# Nanobody designs against a Microbacteriaceae terminase small subunit

Target, the terminase small subunit from Microbacteriaceae (possibly one domain of it): MVARSVSVAAREGTTRELLEATRDRIAQAVEDEKTPARDLAALTKRLMETVREIEAIDAREAEAGNGEEVADGKFSAEAV

Starting nanobody, numbered sequentially along the chain: EVQLVESGGGLVQAGGSLRLSCVASGIGADVDYMAWYRQPPGNERDWVATIRRETIAYADSVKGRFTVSRDNAKNTLYLQMNSLEPEDTATYYCWDLRKLIWGQGTLVTVSS

Co-folded model of the target and the binder:
């Protein structure tokens, strides 16, 4: 099993940037009057899914900080 | 900051009608680029309709039964739901597609 603590965090940081870029491109396509109405279904659904994936990363990082505040024992990280 | 609040949900028998409202409030609020989504109990969210200024698109499952409209003076988006079926049971959300925010939802239950 690959150790996922460090590599997952790095991968998720890159993934978040890609998801945010994707979110922005989809939102622009939905707003564009040249986009056919029939495409709005797929684009709007993908936008929702992309936002959910970003939220899932944020929730996972909050939980993966297991002991971030409590068991971390590193008070200086909170000061900055 | 803009907030969206959905309302108008409730219990209705199959074949019935409901009208949902989504009020956008706050500085910069508008309803120009909006969508309706729904989340059936225990399932993923489904797209219902998108309104892009004057263009409205509907999911195939609701075409002919649901109608989106809006009142720009009140910053309110409406979803008129007719000929409701038990499969329409869900929490309905409005979503601002430019600001990427949505409300807390309003529950619609359609009983047979």
């Amino acid at each position: 099993m690959v150790a996922r603590s460090v590599s997952v965090a790095a991968r998720e940081g890159t993934t978040r940037e890609l998801l945010e870029a994707t979110r922005d491109r989809i939102a622009q396509a939905v707003e564009d009057e040249k986009t056919p109405a029939r495409d709005l279904a797929a684009l709007t659904k993908r936008l929702m899914e992309t936002v959910r994936e970003i939220e899932a990363i944020d929730a996972r990082e909050a939980e993966a900080g297991n002991g971030e505040e409590v068991a971390d024992g590193k008070f200086s990280a909170e000061a900055v | 900051e803009v907030q969206l609040v959905e309302s108008g949900g409730g219990l209705v028998q199959a074949g019935g009608s409901l009208r949902l409202s989504c009020v956008a409030s706050g500085i910069g609020a508008d309803v120009d680029y909006m969508a309706w989504y729904r989340q059936p109990p225990g399932n993923e969210r489904d797209w219902v309709a998108t309104i892009r200024r004057e263009t409205i698109a509907y999911a195939d499952s609701v075409k002919g039964r649901f109608t989106v409209s809006r009142d720009n003076a009140k910053n309110t988006l409406y979803l008129q739901m007719n000929s409701l079926e038990p499969e329409d049971t869900a929490t309905y959300y409005c979503w601002d597609l430019r600001k990427l925010i949505w409300g807390q939802g309003t529950l619609v239950t359609v009983s047979s």

All structures and outcomes here are computed predictions, and none comes from a laboratory measurement.

Design 1. T55A removes a hydroxyl and a methyl group from a CDR2 residue of the binder that only grazes the target's A37 and L40. The modelled interaction gets much stronger, and the mutation is carried forward. A55 grazes the same two residues, but contacts shift elsewhere. The binder's L97 gains the target's L47, L100 gains V51 and W102 gains M48, while W95 and W102 leave V51 and Y37 loses its hydrogen bond to the T44 backbone. A smaller side chain may let the binder settle differently, though the local contacts do not explain the gain.

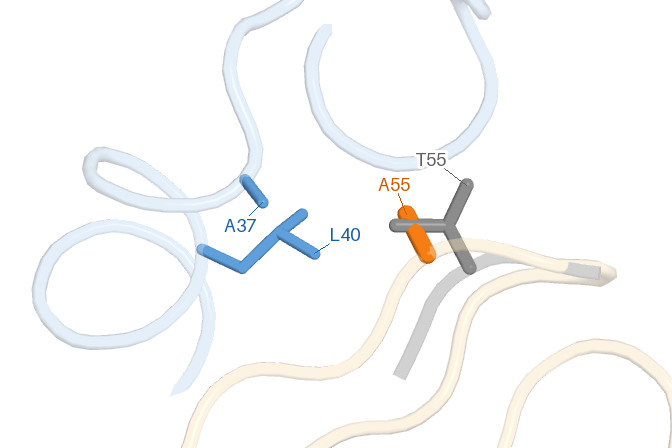
T55A beside the target's A37 and L40, with the old side chain in gray, the new one in orange and target residues in blue. Only one of the repeated predictions is pictured each time, with dashes for its possible hydrogen bonds; a bond that most other predictions lack is treated as absent in the text.

Design 2. R52Y replaces a CDR2 arginine that hydrogen-bonds to the target backbone at V30, D32 and T35 and lies against V30, E31, E33 and L40. The design ranks far below the best design so far, and R52 stays. No reliable binding pose emerges. A broad, rigid ring may not fit where the flexible arginine reaches in.

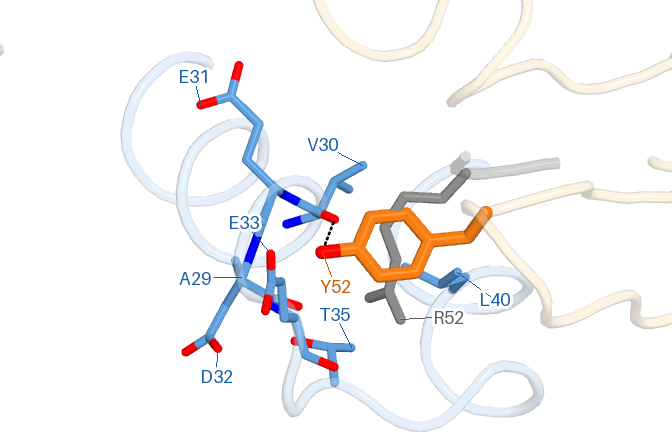
R52Y with the target's A29 to E33, T35 and L40.

Design 3. In CDR3, R98W puts tryptophan in place of an arginine that rests against the target's E31 and forms a salt bridge with it. The modelled interaction becomes much weaker, so the mutation is dropped. The complex can no longer be predicted with confidence, probably because a bulky, neutral ring cannot pair with the glutamate's charge.

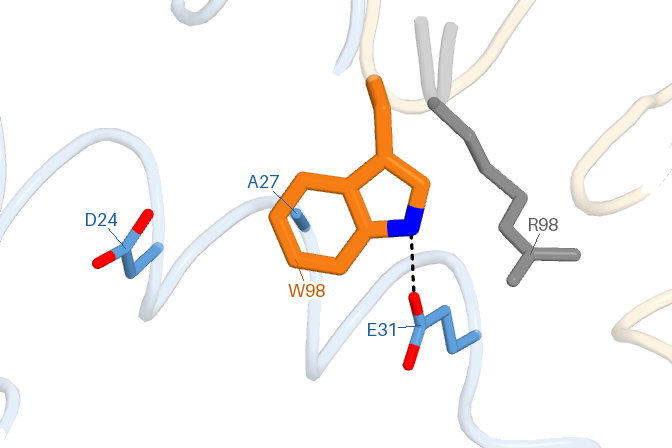
R98W with the target's D24, A27 and E31.

Design 4. A35T enlarges a CDR1 alanine that has only marginal contact with the target's T44. This ranks far lower, and alanine is kept. T35 is just as marginal a contact, but the binder's T50 loses its hydrogen bond to T44, Y37 comes off T44 and W47 comes off K45. New contacts from W47 to the target's L40, A57 to A37 and L97 to V30 do not compensate. The branched side chain seems to disturb the binder residues arranged around T44.

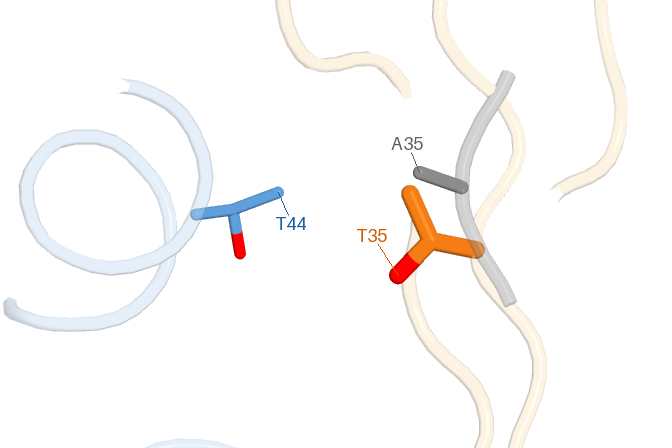
A35T next to the target's T44.

Design 5. T50L changes a CDR2 threonine that sits against the target's L40 and hydrogen-bonds to T44. The result is a much weaker modelled interaction, and the mutation is discarded. With no dependable pose to inspect, the likely explanation is that leucine both removes the bonding hydroxyl and needs more room.

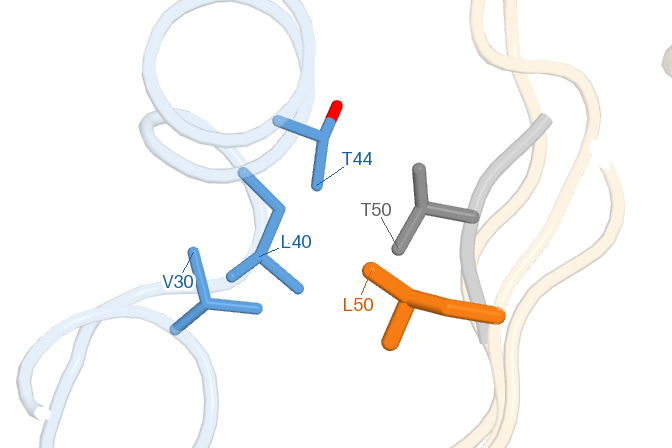
T50L with the target's V30, L40 and T44.

Design 6. R53H swaps out the CDR2 arginine that makes a salt bridge with E33, in a loop of the target. The design ranks lower than the best design so far and is set aside. H53 still reaches E33, now through a hydrogen bond. Histidine is mostly uncharged at neutral pH, so it probably replaces only part of the attraction.

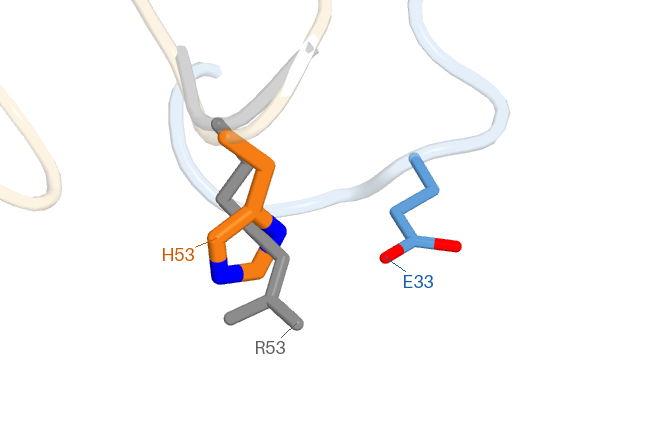
R53H beside the target's E33.

Design 7. R52L puts an aliphatic side chain in place of the binder arginine that bonds to the target backbone at V30, D32 and T35. The modelled interaction weakens sharply, and the mutation is not kept. The binder's placement becomes uncertain. Leucine's forked, nonpolar end may sit badly so close to polar backbone groups.

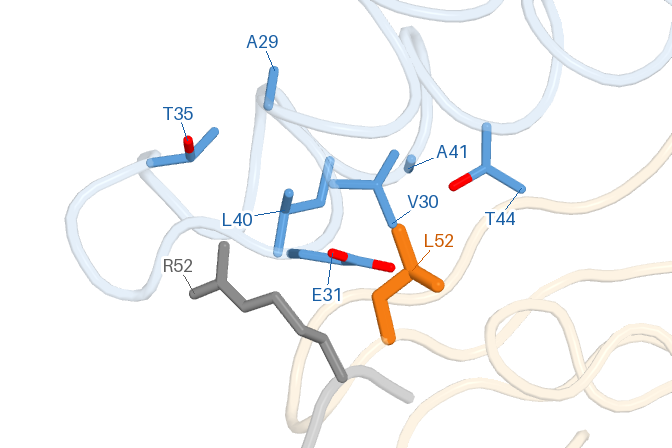
R52L with the target's A29 to E31, T35, L40, A41 and T44.

Design 8. R52K keeps the positive charge at the same position, where arginine also lies along the target's acidic E31 and E33. It ranks far lower, so arginine remains. Again there is no trustworthy pose, which suggests that charge alone is not enough. Lysine takes up much of the same space without the flat guanidinium group that can bond to several backbone oxygens at once.

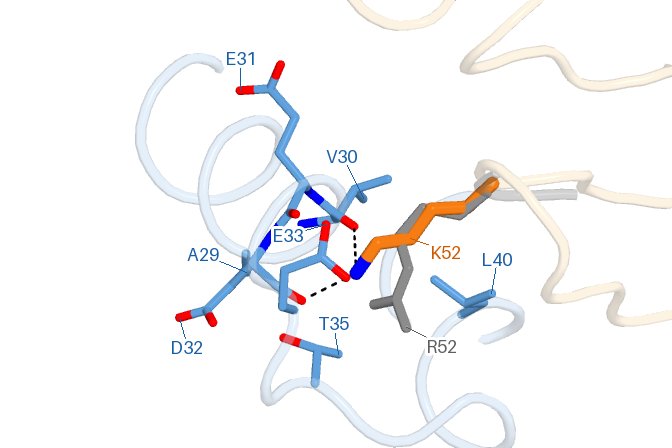
R52K with the target's A29 to E33, T35 and L40.

Design 9. Y33D replaces a CDR1 tyrosine whose ring lies against the target's E31. The modelled interaction is much weaker, and the tyrosine is retained. The prediction settles on no firm pose. Aspartate gives up the ring's packing surface and would bring a negative charge close to a glutamate, and both may matter.

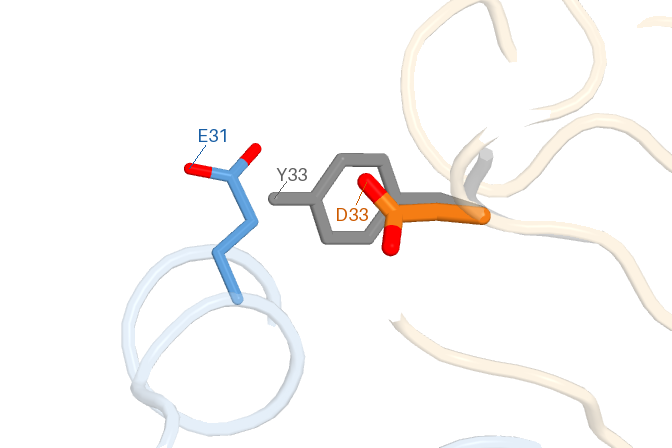
Y33D, laid onto the earlier design's pose, beside the target's E31.

Design 10. R52H tries a small polar ring in place of the binder arginine that reaches the target backbone at V30, D32 and T35. The design falls far down the ranking and is dropped. It yields no convincing complex. Histidine probably adds rigid bulk while being too short to make arginine's hydrogen bonds.

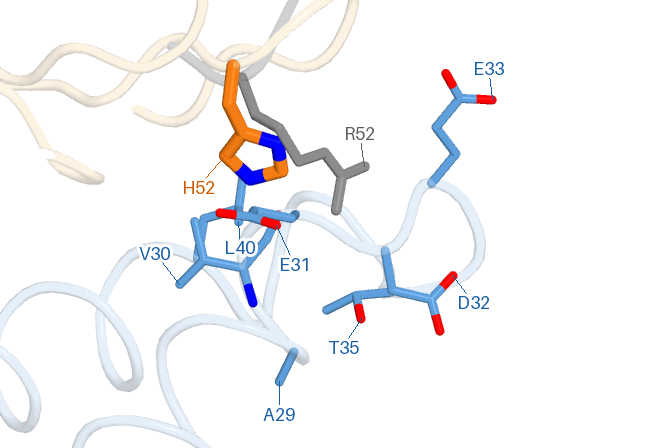
R52H, laid onto the earlier design's pose, with the target's A29 to E33, T35 and L40.

Design 11. L100R changes a CDR3 leucine that touches L47 and V51 on a target helix. The modelled interaction gets much weaker, and leucine stays. The binder has no reliable placement. A charged group is probably costly to bury on this hydrophobic patch, and the target's nearby R23 may also repel it.

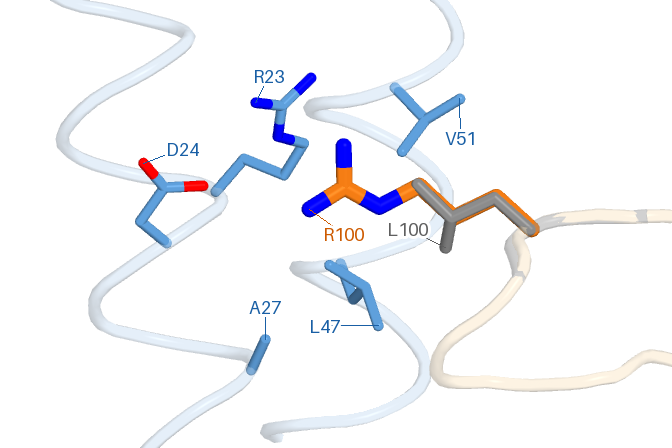
L100R, laid onto the earlier design's pose, with the target's R23, D24, A27, L47 and V51.

Design 12. R53E reverses the charge of the binder residue that pairs with the target's E33. This design ranks far lower and is not carried forward. E53 places its negative charge close to E33, and the binder's L100 loses contact with L47. The order of arginine, then histidine, then glutamate suggests that charge matters here, with repulsion costing more than the loss of the salt bridge alone.

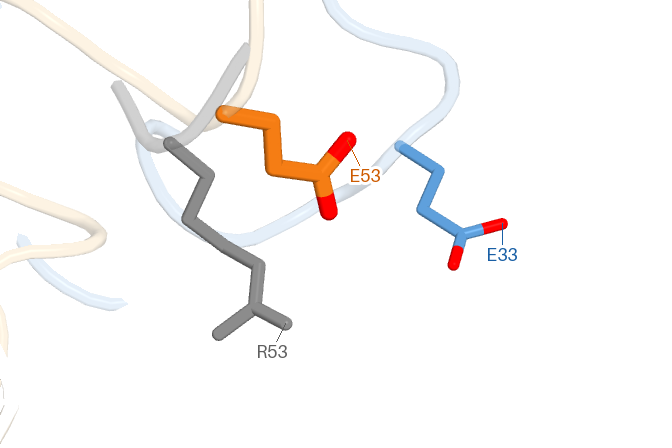
R53E beside the target's E33.

Design 13. Y33R puts a positive charge where the binder's tyrosine rests on the target's E31. A much weaker modelled interaction follows, and the mutation is dropped. Although arginine could in principle pair with E31, no confident complex is predicted. Since both charges fare poorly here, the shape and packing of the ring are probably what count.

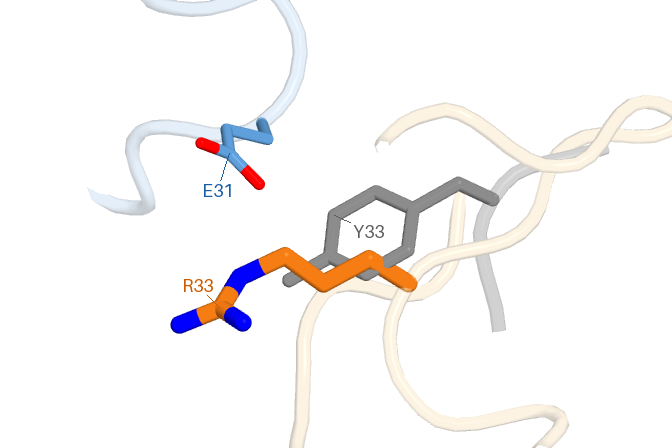
Y33R beside the target's E31.

Design 14. A57H enlarges a CDR2 alanine that lightly brushes the target's A37, L40 and A41. It ranks well below the best design so far, by a large margin, and alanine is kept. The pose becomes unreliable. The binder probably passes too close to this helix to leave room for a ring, so a light contact need not mean free space.

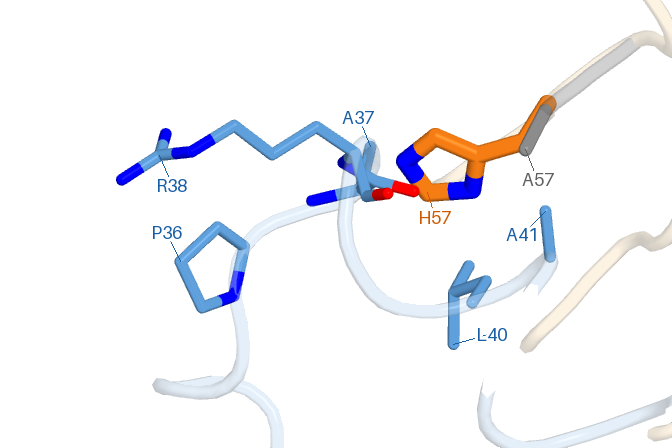
A57H, laid onto the earlier design's pose, with the target's P36 to R38, L40 and A41.

Design 15. L97V shortens a CDR3 leucine that touches the target's L47. The modelled interaction gets weaker, and the mutation is left behind. V97 contacts the target's V30 and no longer L47, while the binder's Y37 regains its hydrogen bond to the T44 backbone. Valine seems too short to reach L47, and the new contacts apparently do not make up for that.

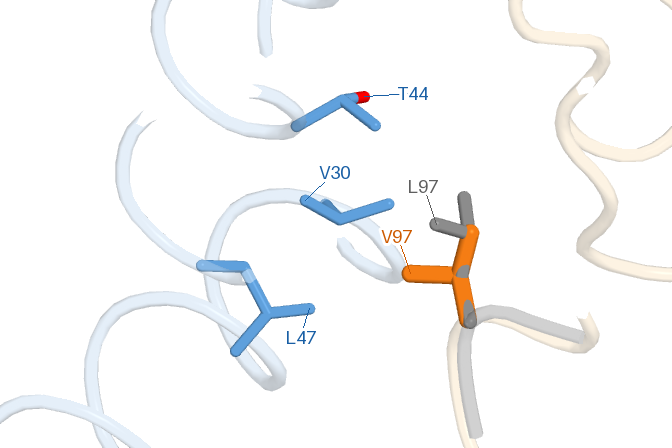
L97V with the target's V30, T44 and L47.

Design 16. L97M replaces the same leucine, in contact with the target's L47, with a longer, unbranched side chain. The design ranks higher and becomes the best design so far, carrying T55A and L97M. M97 keeps L47 and adds V30 and T44. Methionine's reach and flexibility probably let it fill a largely nonpolar space that leucine and valine each cover only in part.

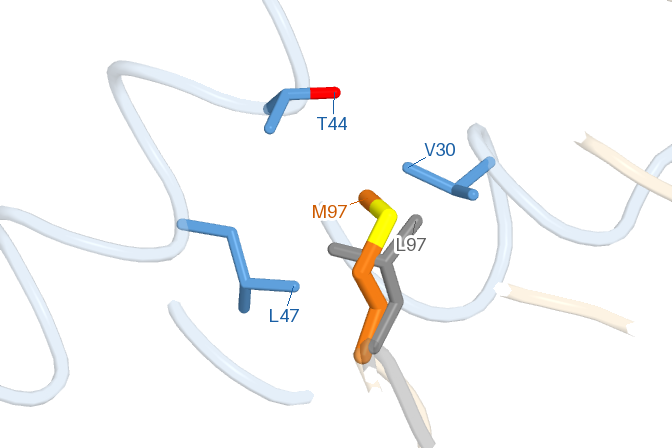
L97M with the target's V30, T44 and L47.

Design 17. R52T puts a short side chain in place of the CDR2 arginine, which at this stage bonds to the target backbone at V30, D32 and T35 and touches V30, E31 and E33. The modelled interaction gets stronger, and the mutation joins the other two. T52 gives up those contacts and rests on L40. The binder's A55 now packs against the target's A37, and E54 against E33 despite their like charges. The backbone hydrogen bonds therefore appear dispensable, and a compact residue may let CDR2 sit closer than tyrosine, leucine, lysine or histidine allow. Those four were tried without M97, however, so the comparison is imperfect.

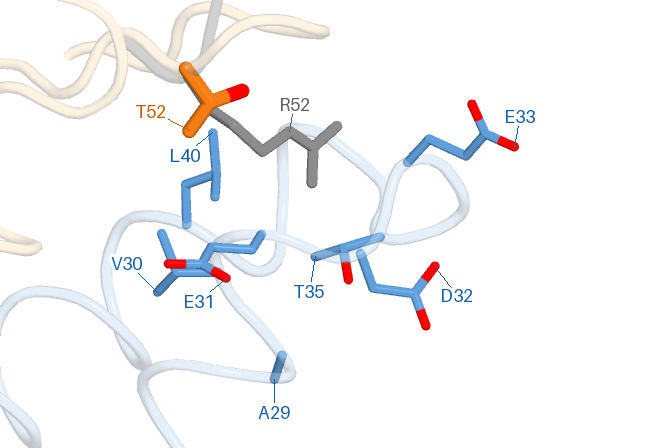
R52T with the target's A29 to E33, T35 and L40.

Design 18. T50L is tried again, now alongside T52 and M97, with the binder's T50 still touching the target's L40 and hydrogen-bonding to T44. The design ranks far lower, and threonine stays. As before, no dependable pose is found. Shrinking nearby position 52 does not rescue leucine, which supports a need for a small hydrogen-bonding residue at position 50.

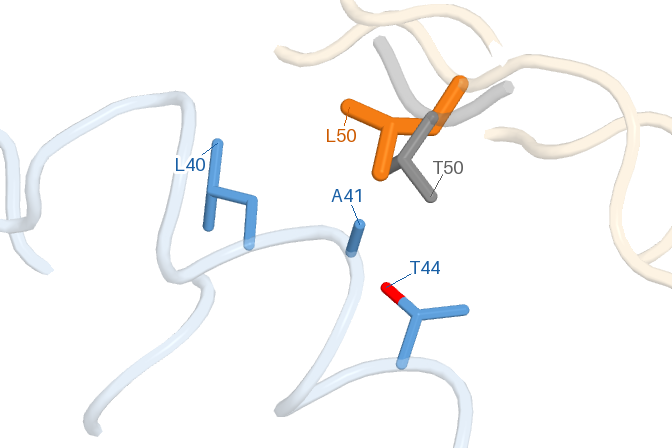
T50L with the target's L40, A41 and T44.

Design 19. W95Y reduces the CDR3 tryptophan that covers the target's T44, L47 and M48 to a single ring. The modelled interaction weakens greatly, and the mutation is dropped. The complex is no longer confidently predicted. Tyrosine is probably too narrow to cover this stretch of helix, and its hydroxyl may be poorly placed among nonpolar neighbours.

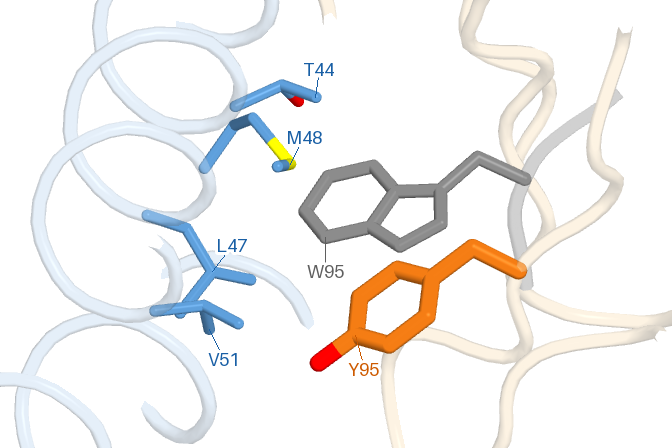
W95Y with the target's T44, L47, M48 and V51.

The best design overall is design 17, which carries R52T, T55A and L97M. It ranks far higher than the starting nanobody, and its interface is predicted with confidence.

Final sequence: EVQLVESGGGLVQAGGSLRLSCVASGIGADVDYMAWYRQPPGNERDWVATITREAIAYADSVKGRFTVSRDNAKNTLYLQMNSLEPEDTATYYCWDMRKLIWGQGTLVTVSS

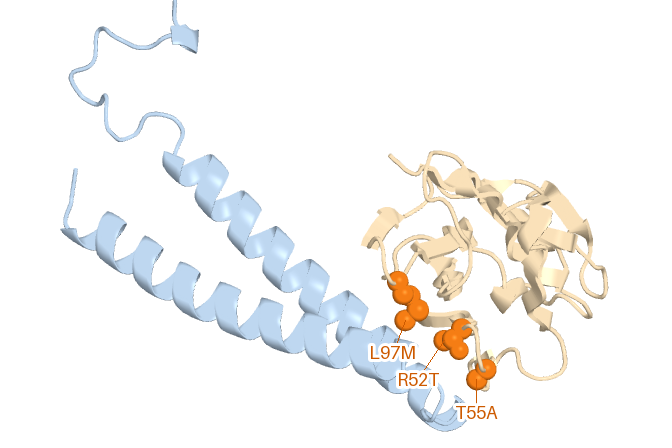
The whole final complex, with the target in pale blue, the binder in pale orange and the side chains that differ from the start as orange spheres.

Against this target, the predictions favor broad nonpolar cover of the helical surface formed by T44, L47, M48 and V51. The binder supplies it with a large aromatic at W95, a long, flexible M97 that also reaches the target's V30, and a hydrophobic L100. Framework residues Y37, W47 and W102 add contacts but were not varied. Around the target's A37, L40 and T44, small side chains are favored: alanine at binder positions 35, 55 and 57, and threonine at 50 and 52, with T50 hydrogen-bonding to T44.

The target's E31 is best met by the ring of Y33 and a salt bridge from R98. Arginine is also the preferred residue tried at binder position 53, although its salt bridge to E33 is absent from the final model. The predictions argue against added bulk at binder positions 35, 50 and 57, and against tyrosine, leucine, lysine or histidine at 52. They also disfavor a charged replacement for Y33, arginine at 100, a negative charge at 53, loss of the positive charge at 98, and smaller side chains at 95 and 97.